# Shaping a nanobody interface against a Bacillales cytoplasmic protein

The target is a cytoplasmic protein from Bacillales, or possibly one domain of it. The site is built mainly from helices and their neighbouring loops, and it mixes hydrophobic side chains with many acidic ones.

Target sequence: MKKFIELIIGDLESKKEYKAFMKKVNSLPKDYAFVFKKIQKYMWNFGYGFGEEILTLYELFEASAAEGKHVLDVTGEDVAAFADELMALSKLDGESECIVEQQVKIWTNKQ

The binder is a nanobody, a single antibody domain whose framework supports the loops CDR1, CDR2 and CDR3.

Starting nanobody: QVQLQESGGGLVQPGSSLRLSCAASGFPFSYFPMHWVRQAPGKGPEWVSIIKGKSGNTNYATSVKGRFSISRDNPSKTLYLQMNSLRPEDSAVYYCARLNGGSLRLLLISGGLNYRGQGTQVTVSS

Predicted starting complex, target first:
């Protein structure tokens, strides 16, 4: 049942986006799709719904699966700790200019 | 495929204003924080500004605070940078970017999930 999603997302356009997104998740390899949904359920218990964190997780899993990595190589053995790091994305006082500046420096060295 | 395309750069005099635009496609734009980053010749990249997708909250590098304003139009998937009171030291190529936020572990694992466009040149010169 997706009552929480309906309350969080709110409008029909966002609900269509979420349904389309979940079809993409279900297209991941079975181990990735399974772990993805476990993380999603875990985060839901803390009020985290459809948004940047879940979209970032999908992109990470899609890329990692394409590289042939095992899903636990990506998350580590403590999947709940990994999910806690994902939720920290929205709890960063997003405002942590130092972290962003460090990421920009690392990012440009890969160009 | 994530695509970002900047526009609106040009040659202007000190004290002038410019508005940069960035057209985004290939991802659910409204859910992602977006950034402006600039790079002057012979220098490393400098972070300029962020706007969050959900809250719309903004922040700025100290060097541009009070002069630059970041905004977004989620329906048109467009990011903006309004640059006022331009100075010669603002001269740079300006990039629209979607950067991986959060922990360094996610950045190290993901490696290539940061995206930018080709940039737009801003030159402030008398």
């Amino acid at each position: 049942m997706k009552k929480f999603i309906e309350l969080i997302i709110g409008d029909l356009e966002s609900k269509k986006e979420y349904k389309a997104f979940m079809k993409k998740v279900n297209s991941l390899p079975k181990d990735y799709a399974f772990v993805f949904k476990k993380i999603q359920k875990y985060m839901w218990n803390f009020g985290y719904g459809f948004g940047e964190e879940i979209l970032t997780l999908y992109e990470l899993f899609e890329a990692s699966a394409a590289e042939g990595k095992h899903v636990l190589d990506v998350t580590g053995e403590d999947v709940a700790a990994f999910a806690d790091e994902l939720m920290a994305l929205s709890k960063l006082d997003g405002e942590s200019e130092c972290i962003v500046e460090q990421q920009v420096k690392i990012w440009t060295n890969k160009q | 495929q994530v695509q970002l395309q900047e526009s609106g750069g040009g040659l202007v005099q000190p004290g002038s204003s410019l508005r940069l635009s960035c057209a985004a496609s290939g991802f659910p734009f409204s859910y992602f924080p977006m950034h402006w980053v600039r790079q002057a010749p012979g220098k490393g990249p400098e972070w300029v500004s962020i706007i969050k997708g959900k809250s719309g909250n903004t922040n700025y590098a100290t060097s541009v605070k009070g002069r630059f304003s970041i905004s977004r139009d989620n329906p048109s998937k467009t990011l903006y940078l309004q640059m006022n009171s331009l100075r010669p030291e603002d001269s740079a190529v300006y990039y629209c970017a979607r950067l991986n936020g959060g922990s360094l572990r996610l950045l190290l694992i993901s490696g290539g999930l940061n995206y930018r466009g080709q940039g737009t040149q801003v030159t402030v010169s008398s």

Residues are numbered sequentially along each chain, without an antibody numbering scheme. At the start, CDR1 lies against the target between F50 and L55, CDR3 reaches the helices bearing target L60, L86 and Q103, and the framework meets target V104 and W107.

Each round edits the parent, meaning the best design so far. All structures and effects on binding described here are computed predictions, with no laboratory measurement behind them.

## CDR2 and the middle of CDR3

Round 1 makes the CDR2 edit I50T, which is predicted to be tolerated. The isoleucine has no consistent contact with the target, and the smaller, polar threonine only grazes target V100. Elsewhere, binder Y31 loses its hydrogen bond to target E17 at no evident cost. Position 50 seems to contribute little in this setting, and the parent keeps I50.

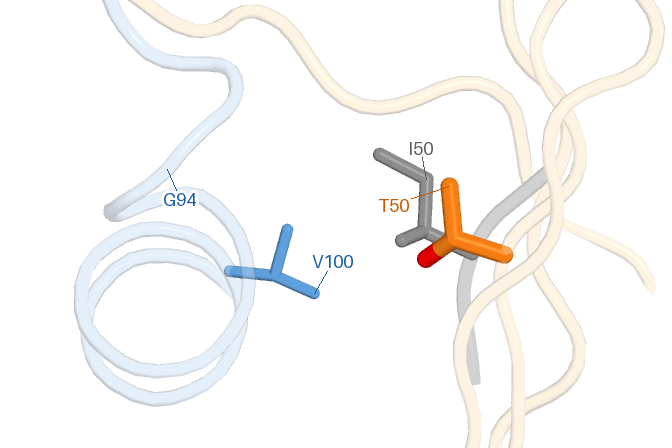
I50T near target G94 and V100, with the old side chain in gray, the new one in orange and target residues in blue. Only one of the repeated predictions is pictured each time, with dashes for its possible hydrogen bonds; the text counts only contacts that most of the models share.

Round 2 combines L106E and I109Q in CDR3, and the pair is predicted to be severely damaging. In the parent, binder L106 rests against target F82, L86 and L89, while binder I109 meets target L60. The variant cannot be placed reliably on the target. Burying a charge and an amide against this hydrophobic surface is probably costly, although the share of each edit is unknown. Both are discarded.

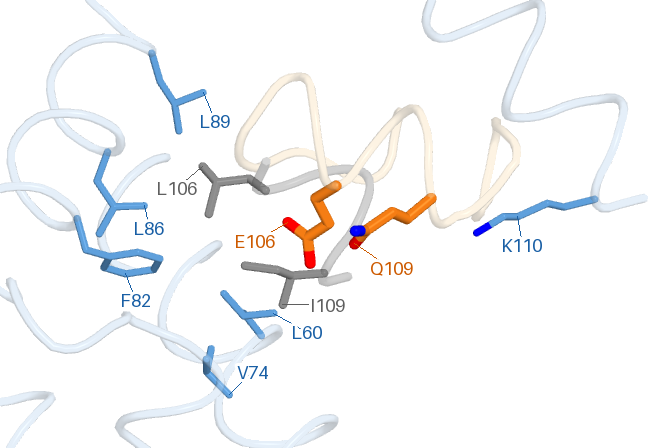
L106E and I109Q overlaid on the parent's pose, with target L60, F82, L86 and L89.

## CDR1 and the first part of CDR3

In round 3, Y31N in CDR1 and A97Y at the base of CDR3 are together predicted to be damaging. Binder Y31 hydrogen-bonds to target E17 and lies against target F50, G51 and L55, whereas binder A97 just brushes target W107. The variant's binding position is uncertain. Either the loss of a ring at 31 or the added bulk at 97 could be responsible, and neither edit is kept.

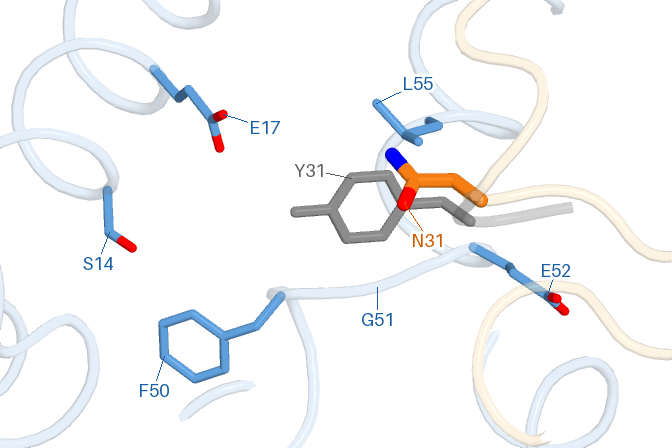
Y31N beside target E17, F50, G51 and L55.

The CDR3 edit G102A, in round 4, is predicted to be tolerated. The glycine forms a backbone hydrogen bond to target Q103. Alanine instead sits against target L89 and L92, and binder K52 gains a salt bridge to target D93. These exchanges appear to balance, so the parent retains glycine.

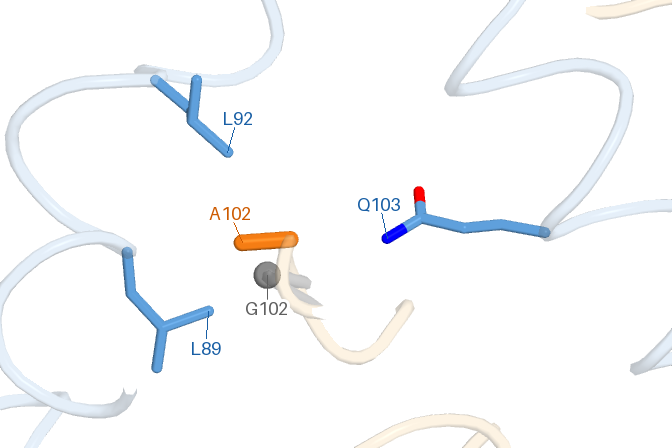
G102A among target L89, L92 and Q103.

Round 5 introduces N100V nearby in CDR3, an edit predicted to be advantageous. Both asparagine and valine make a backbone hydrogen bond to target Q103, but valine also nestles against target T56. The likely benefit is that a compact, nonpolar side chain adds packing while preserving the main-chain interaction. This variant becomes the parent.

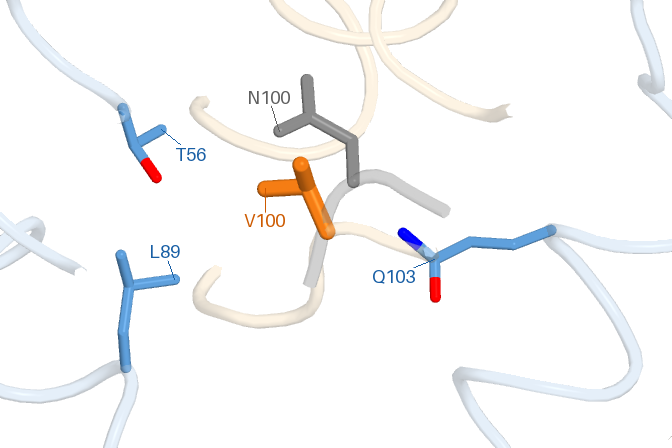
N100V with target T56, L89 and Q103.

## The middle of CDR3

Round 6 tests R105Y, which is predicted to be severely damaging. Binder R105 forms a salt bridge with target E85 and a hydrogen bond to the backbone of target T75. With tyrosine there, no dependable arrangement of the complex emerges. Tyrosine is large and can donate a hydrogen bond, but it lacks the positive charge and flexible reach that this site appears to require. Arginine stays.

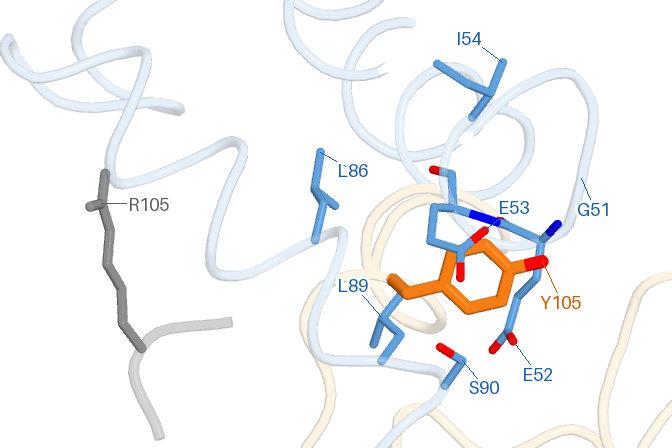
R105Y superimposed on the parent's pose, with target E52, E53, L86 and L89.

A heavily damaging effect is also predicted for L106Y in round 7. The parent's leucine fits against target F82, E85 and L86, while the variant's placement is too uncertain to give contacts. Tyrosine offers plenty of nonpolar surface, so its rigid bulk or its hydroxyl may be the difficulty. Taken with round 2, this suggests that the patch is selective for shape as well as polarity. The edit is dropped.

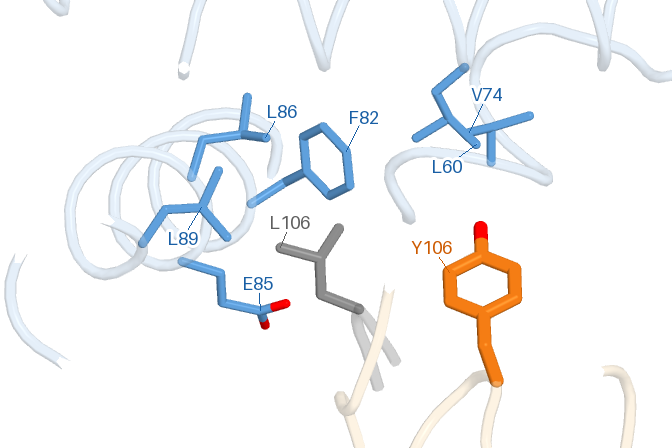
L106Y laid onto the parent's pose, near target F82, E85, L86 and L89.

Round 8 makes I109L, and this is predicted to be tolerated. Isoleucine presses against target L60, whereas leucine makes only glancing contact with target L60, V74 and F82. Binder H35 also loses its packing against target V100. The isomers share size and hydrophobicity, which may matter more here than where the side chain branches. With no clear gain, I109 remains.

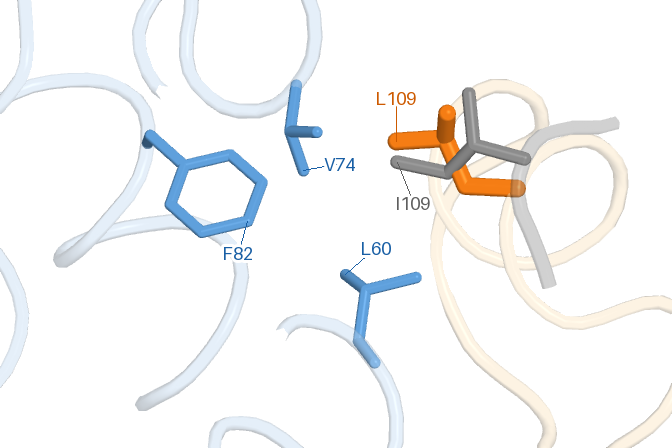
I109L next to target L60, V74 and F82.

## CDR1 and the return strand of CDR3

Round 9 applies Y31N alone, and it is predicted to be severely damaging. Asparagine still touches target L55 but gives up the tyrosine's packing against target F50 and G51 and its hydrogen bond to target E17. Farther away, binder H35 and Y95 lose contact with target V100 and W107, respectively. Because the E17 bond disappears without penalty in round 1, the ring's packing is probably the greater loss. The parent keeps Y31.

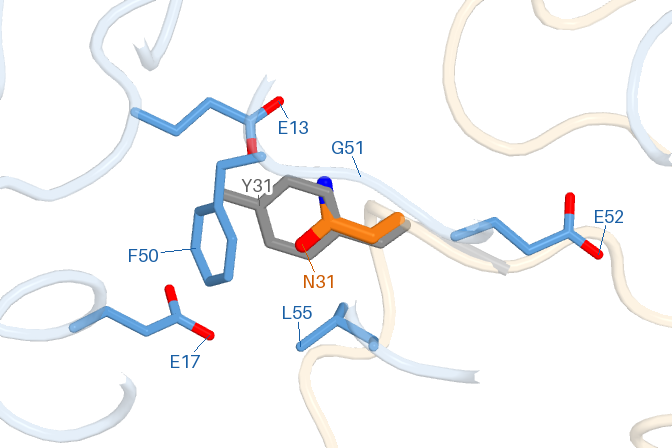
Y31N with target E17, F50, G51, E52 and L55.

Round 10 pairs G111D with L113Y, late in CDR3, with a strongly damaging predicted effect. Binder G111 has no stable target partner in this parent, while binder L113 lies across target E59 and L60. The variant has no trustworthy placement. Aspartate may restrict the loop or be repelled by the acidic surface, and tyrosine may crowd the helix. The round cannot separate these possibilities, and both edits are set aside.

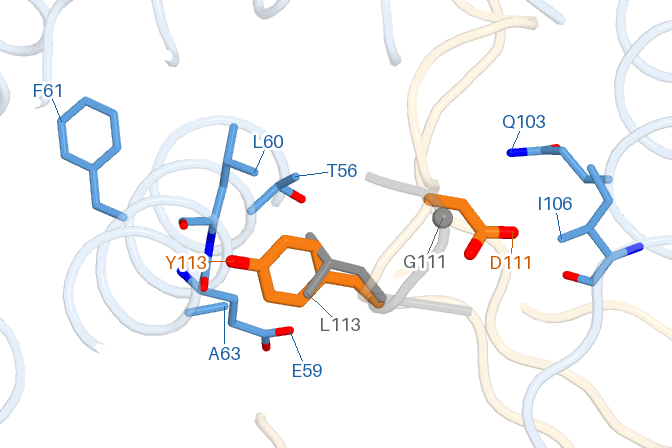
G111D and L113Y overlaid on the parent's pose, with target T56, E59, L60 and Q103.

The CDR1 edit P28L, in round 11, is predicted to be advantageous. Proline contacts target L55, and leucine holds that contact while also reaching target E17. Although glutamate ends in a charge, its methylene groups offer a surface for nonpolar packing, which plausibly rewards the longer side chain. L28 joins V100 in the new parent.

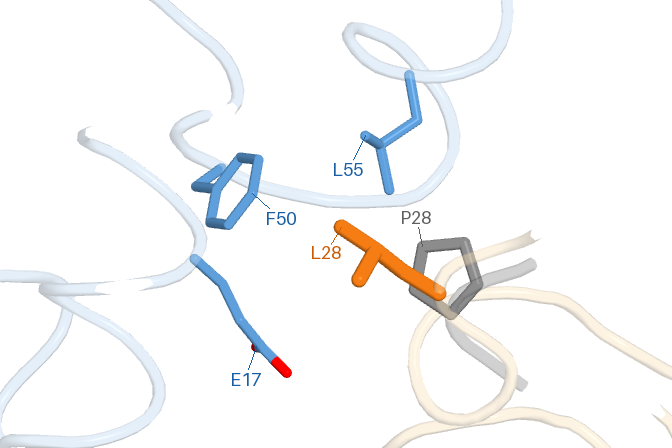
P28L beside target E17, F50 and L55.

In round 12, L113E is predicted to be severely damaging. The leucine covers target E59 and L60, and without it the complex is no longer modelled with confidence. Glutamate would bring a negative charge next to target E59 and deprive target L60 of a hydrophobic partner. A preference for an aliphatic side chain here would fit round 10 as well. L113 is retained.

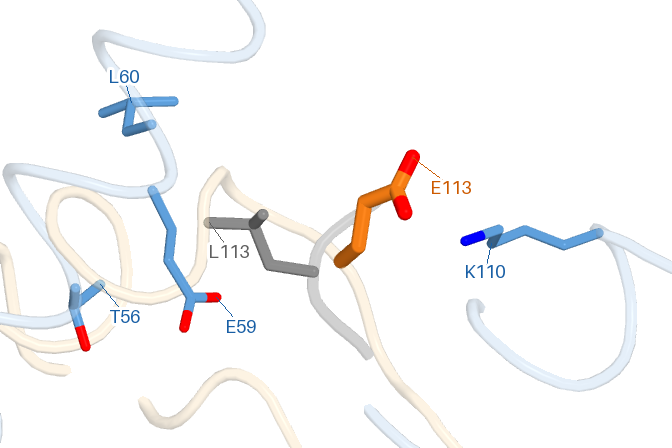
L113E superimposed on the parent's pose, near target T56, E59 and L60.

## The loops facing the target's C-terminal helices

Round 13 brings together G101T and L106D in CDR3, a combination predicted to be severely damaging. Position 101 only skims the target with either residue. At 106, the leucine's packing against target F82, E85 and L86 disappears, and aspartate finds no lasting partner. The nanobody shifts, so that binder L104 and L107 meet target L86 and L60, while binder V100 loses its hold on target T56 and Q103. The earlier results at 106 make aspartate the likelier cause, though G101T may contribute. Neither is carried forward.

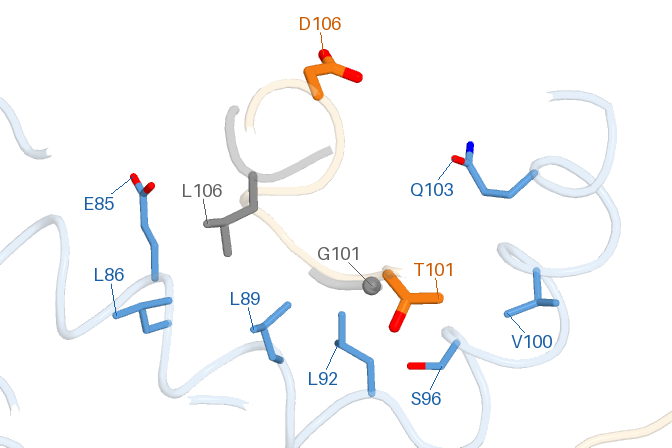
G101T and L106D with target E85, L86, L89, S96 and V100.

V100W and G102A, made together in round 14, are predicted to be damaging. Tryptophan keeps the valine's contacts with target T56 and Q103 and adds target L86, while position 102 touches the target only lightly before and after. However, binder K52 and R105 lose hydrogen bonds to the backbones of target S90 and T75, and binder Y95 leaves target W107. Since G102A is tolerated in an earlier parent, the large indole is the more probable cause, perhaps gaining local contact at the expense of the wider fit. The parent is unchanged.

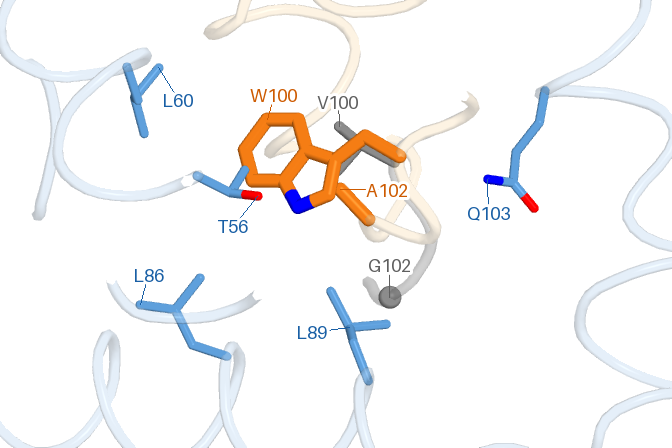
V100W and G102A among target T56, L86, L89 and Q103.

Round 15 combines N59W in CDR2 with L107K in CDR3, and the result is predicted to be advantageous. Where asparagine hardly reaches target G94, tryptophan lies against target D93 and G94. Lysine preserves the leucine's contact with target Q103, adds packing against target I99 and hydrogen-bonds to that residue's backbone. Binder K52 also gains packing against target D93, while binder L106 loses contact with target E85. A broad ring over a loop and an amine reaching a backbone carbonyl are both plausible gains, but neither is tested alone. Both edits enter the parent.

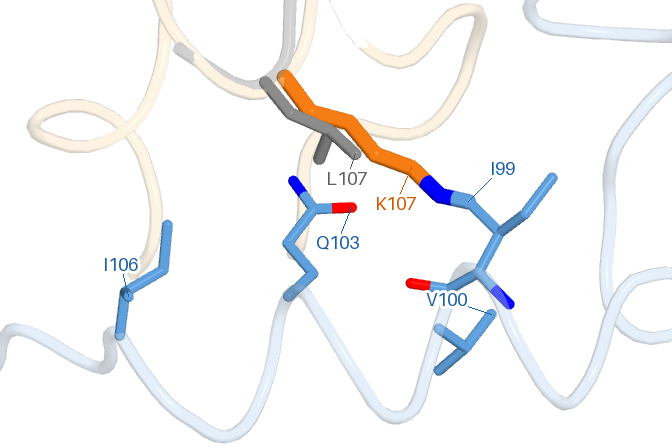
L107K beside target I99, V100, Q103 and I106.

## The base of CDR3 and neighbouring CDR1

In round 16, R98P and N114S, at opposite ends of CDR3, are jointly predicted to be severely damaging. Binder R98 forms a salt bridge with target E59, whereas binder N114 has no persistent target contact in this parent. The variant cannot be positioned with any certainty. Proline removes the charge and constrains the backbone, which offers a likely explanation, but an effect of serine on the loop cannot be excluded. Both are rejected.

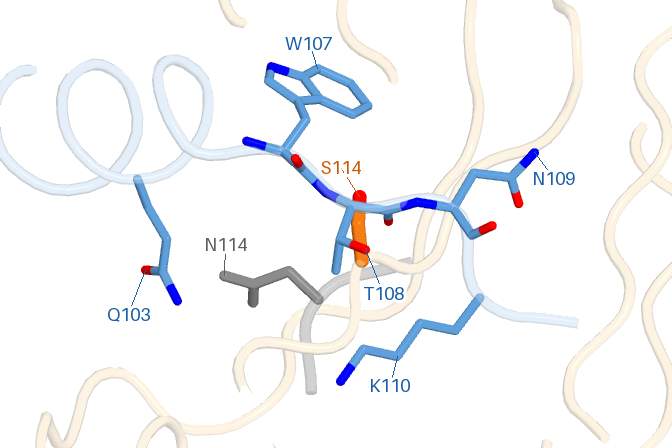
N114S laid onto the parent's pose, with target Q103, W107 and K110.

Round 17 makes Y115N at the end of CDR3 and is predicted to be damaging. Tyrosine only brushes target E59, and asparagine makes no regular contact. Elsewhere, binder F32 gains contact with target E52, and binder K52 trades packing against target D93 for a hydrogen bond to the backbone of target L92. These contacts do not explain the decline, although the ring may help support the loop. Y115 stays.

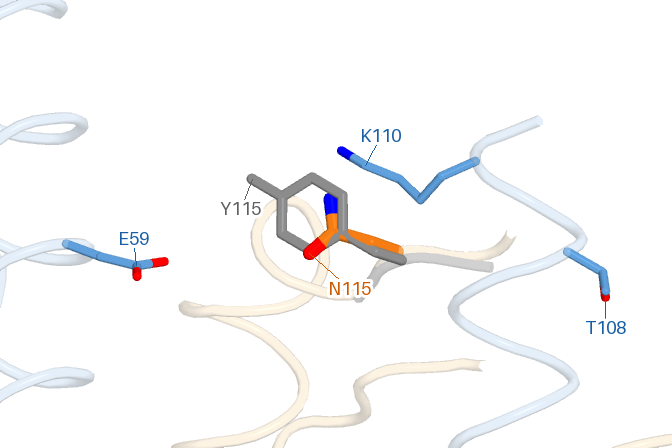
Y115N with target E59, T108 and K110.

For F32S in CDR1, round 18 gives a severely damaging prediction. Binder F32 rests against target L55, and the serine variant has no reliably defined binding position. A small hydroxyl-bearing side chain probably cannot replace the ring's hydrophobic cover or any support it gives to CDR1. The parent keeps phenylalanine.

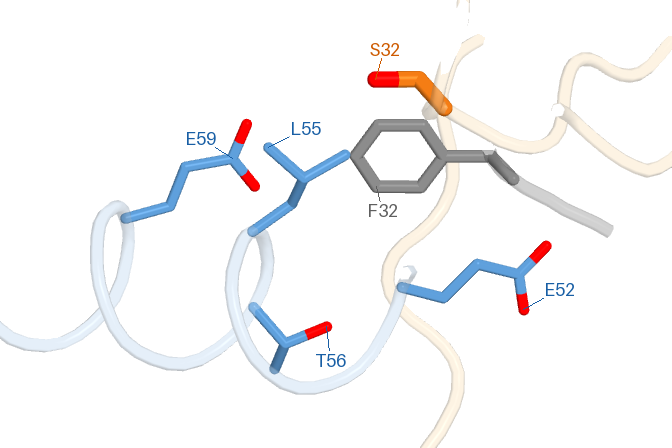
F32S near target E52, L55, T56 and E59.

## The whole interface

The best design is the parent established in round 15, which carries P28L, N59W, N100V and L107K. It is predicted to be far better than the starting nanobody, and its interface is modelled with confidence.

Final nanobody: QVQLQESGGGLVQPGSSLRLSCAASGFLFSYFPMHWVRQAPGKGPEWVSIIKGKSGNTWYATSVKGRFSISRDNPSKTLYLQMNSLRPEDSAVYYCARLVGGSLRLKLISGGLNYRGQGTQVTVSS

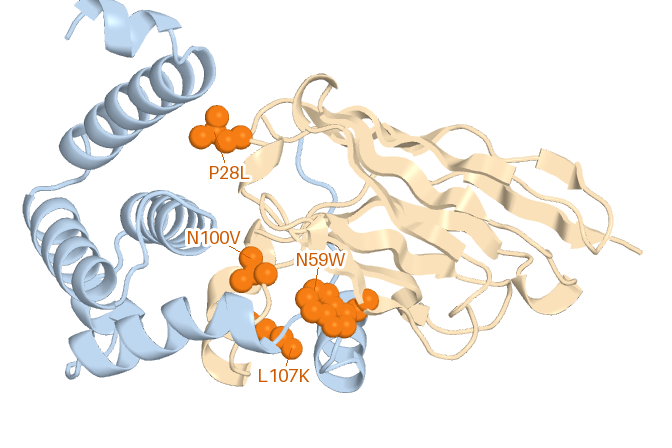
The final complex, with the target in pale blue, the binder in pale orange and the side chains that differ from the start as orange spheres.

The predictions favor a binder that covers the target's hydrophobic patches with side chains of suitable size. In CDR3, this means leucine at 106 against target F82, L86 and L89, leucine at 113 against target E59 and L60, and isoleucine or leucine at 109. In CDR1, it means leucine at 28 and aromatic rings at 31 and 32, gathered around target L55. Beside these patches, binder R105 and R98 supply positive partners for target E85 and E59.

They also favor additions that leave this core in place: a compact valine at binder position 100, and tryptophan at 59 together with lysine at 107. Binder positions 50 and 102 accept the modest substitutions tried, without benefit. The changes to avoid are acidic residues or tyrosine at 106 and 113, removal of either arginine, small polar replacements for the rings at 31, 32 and 115, and probably great bulk at 100, bearing in mind that some of these warnings rest on paired edits.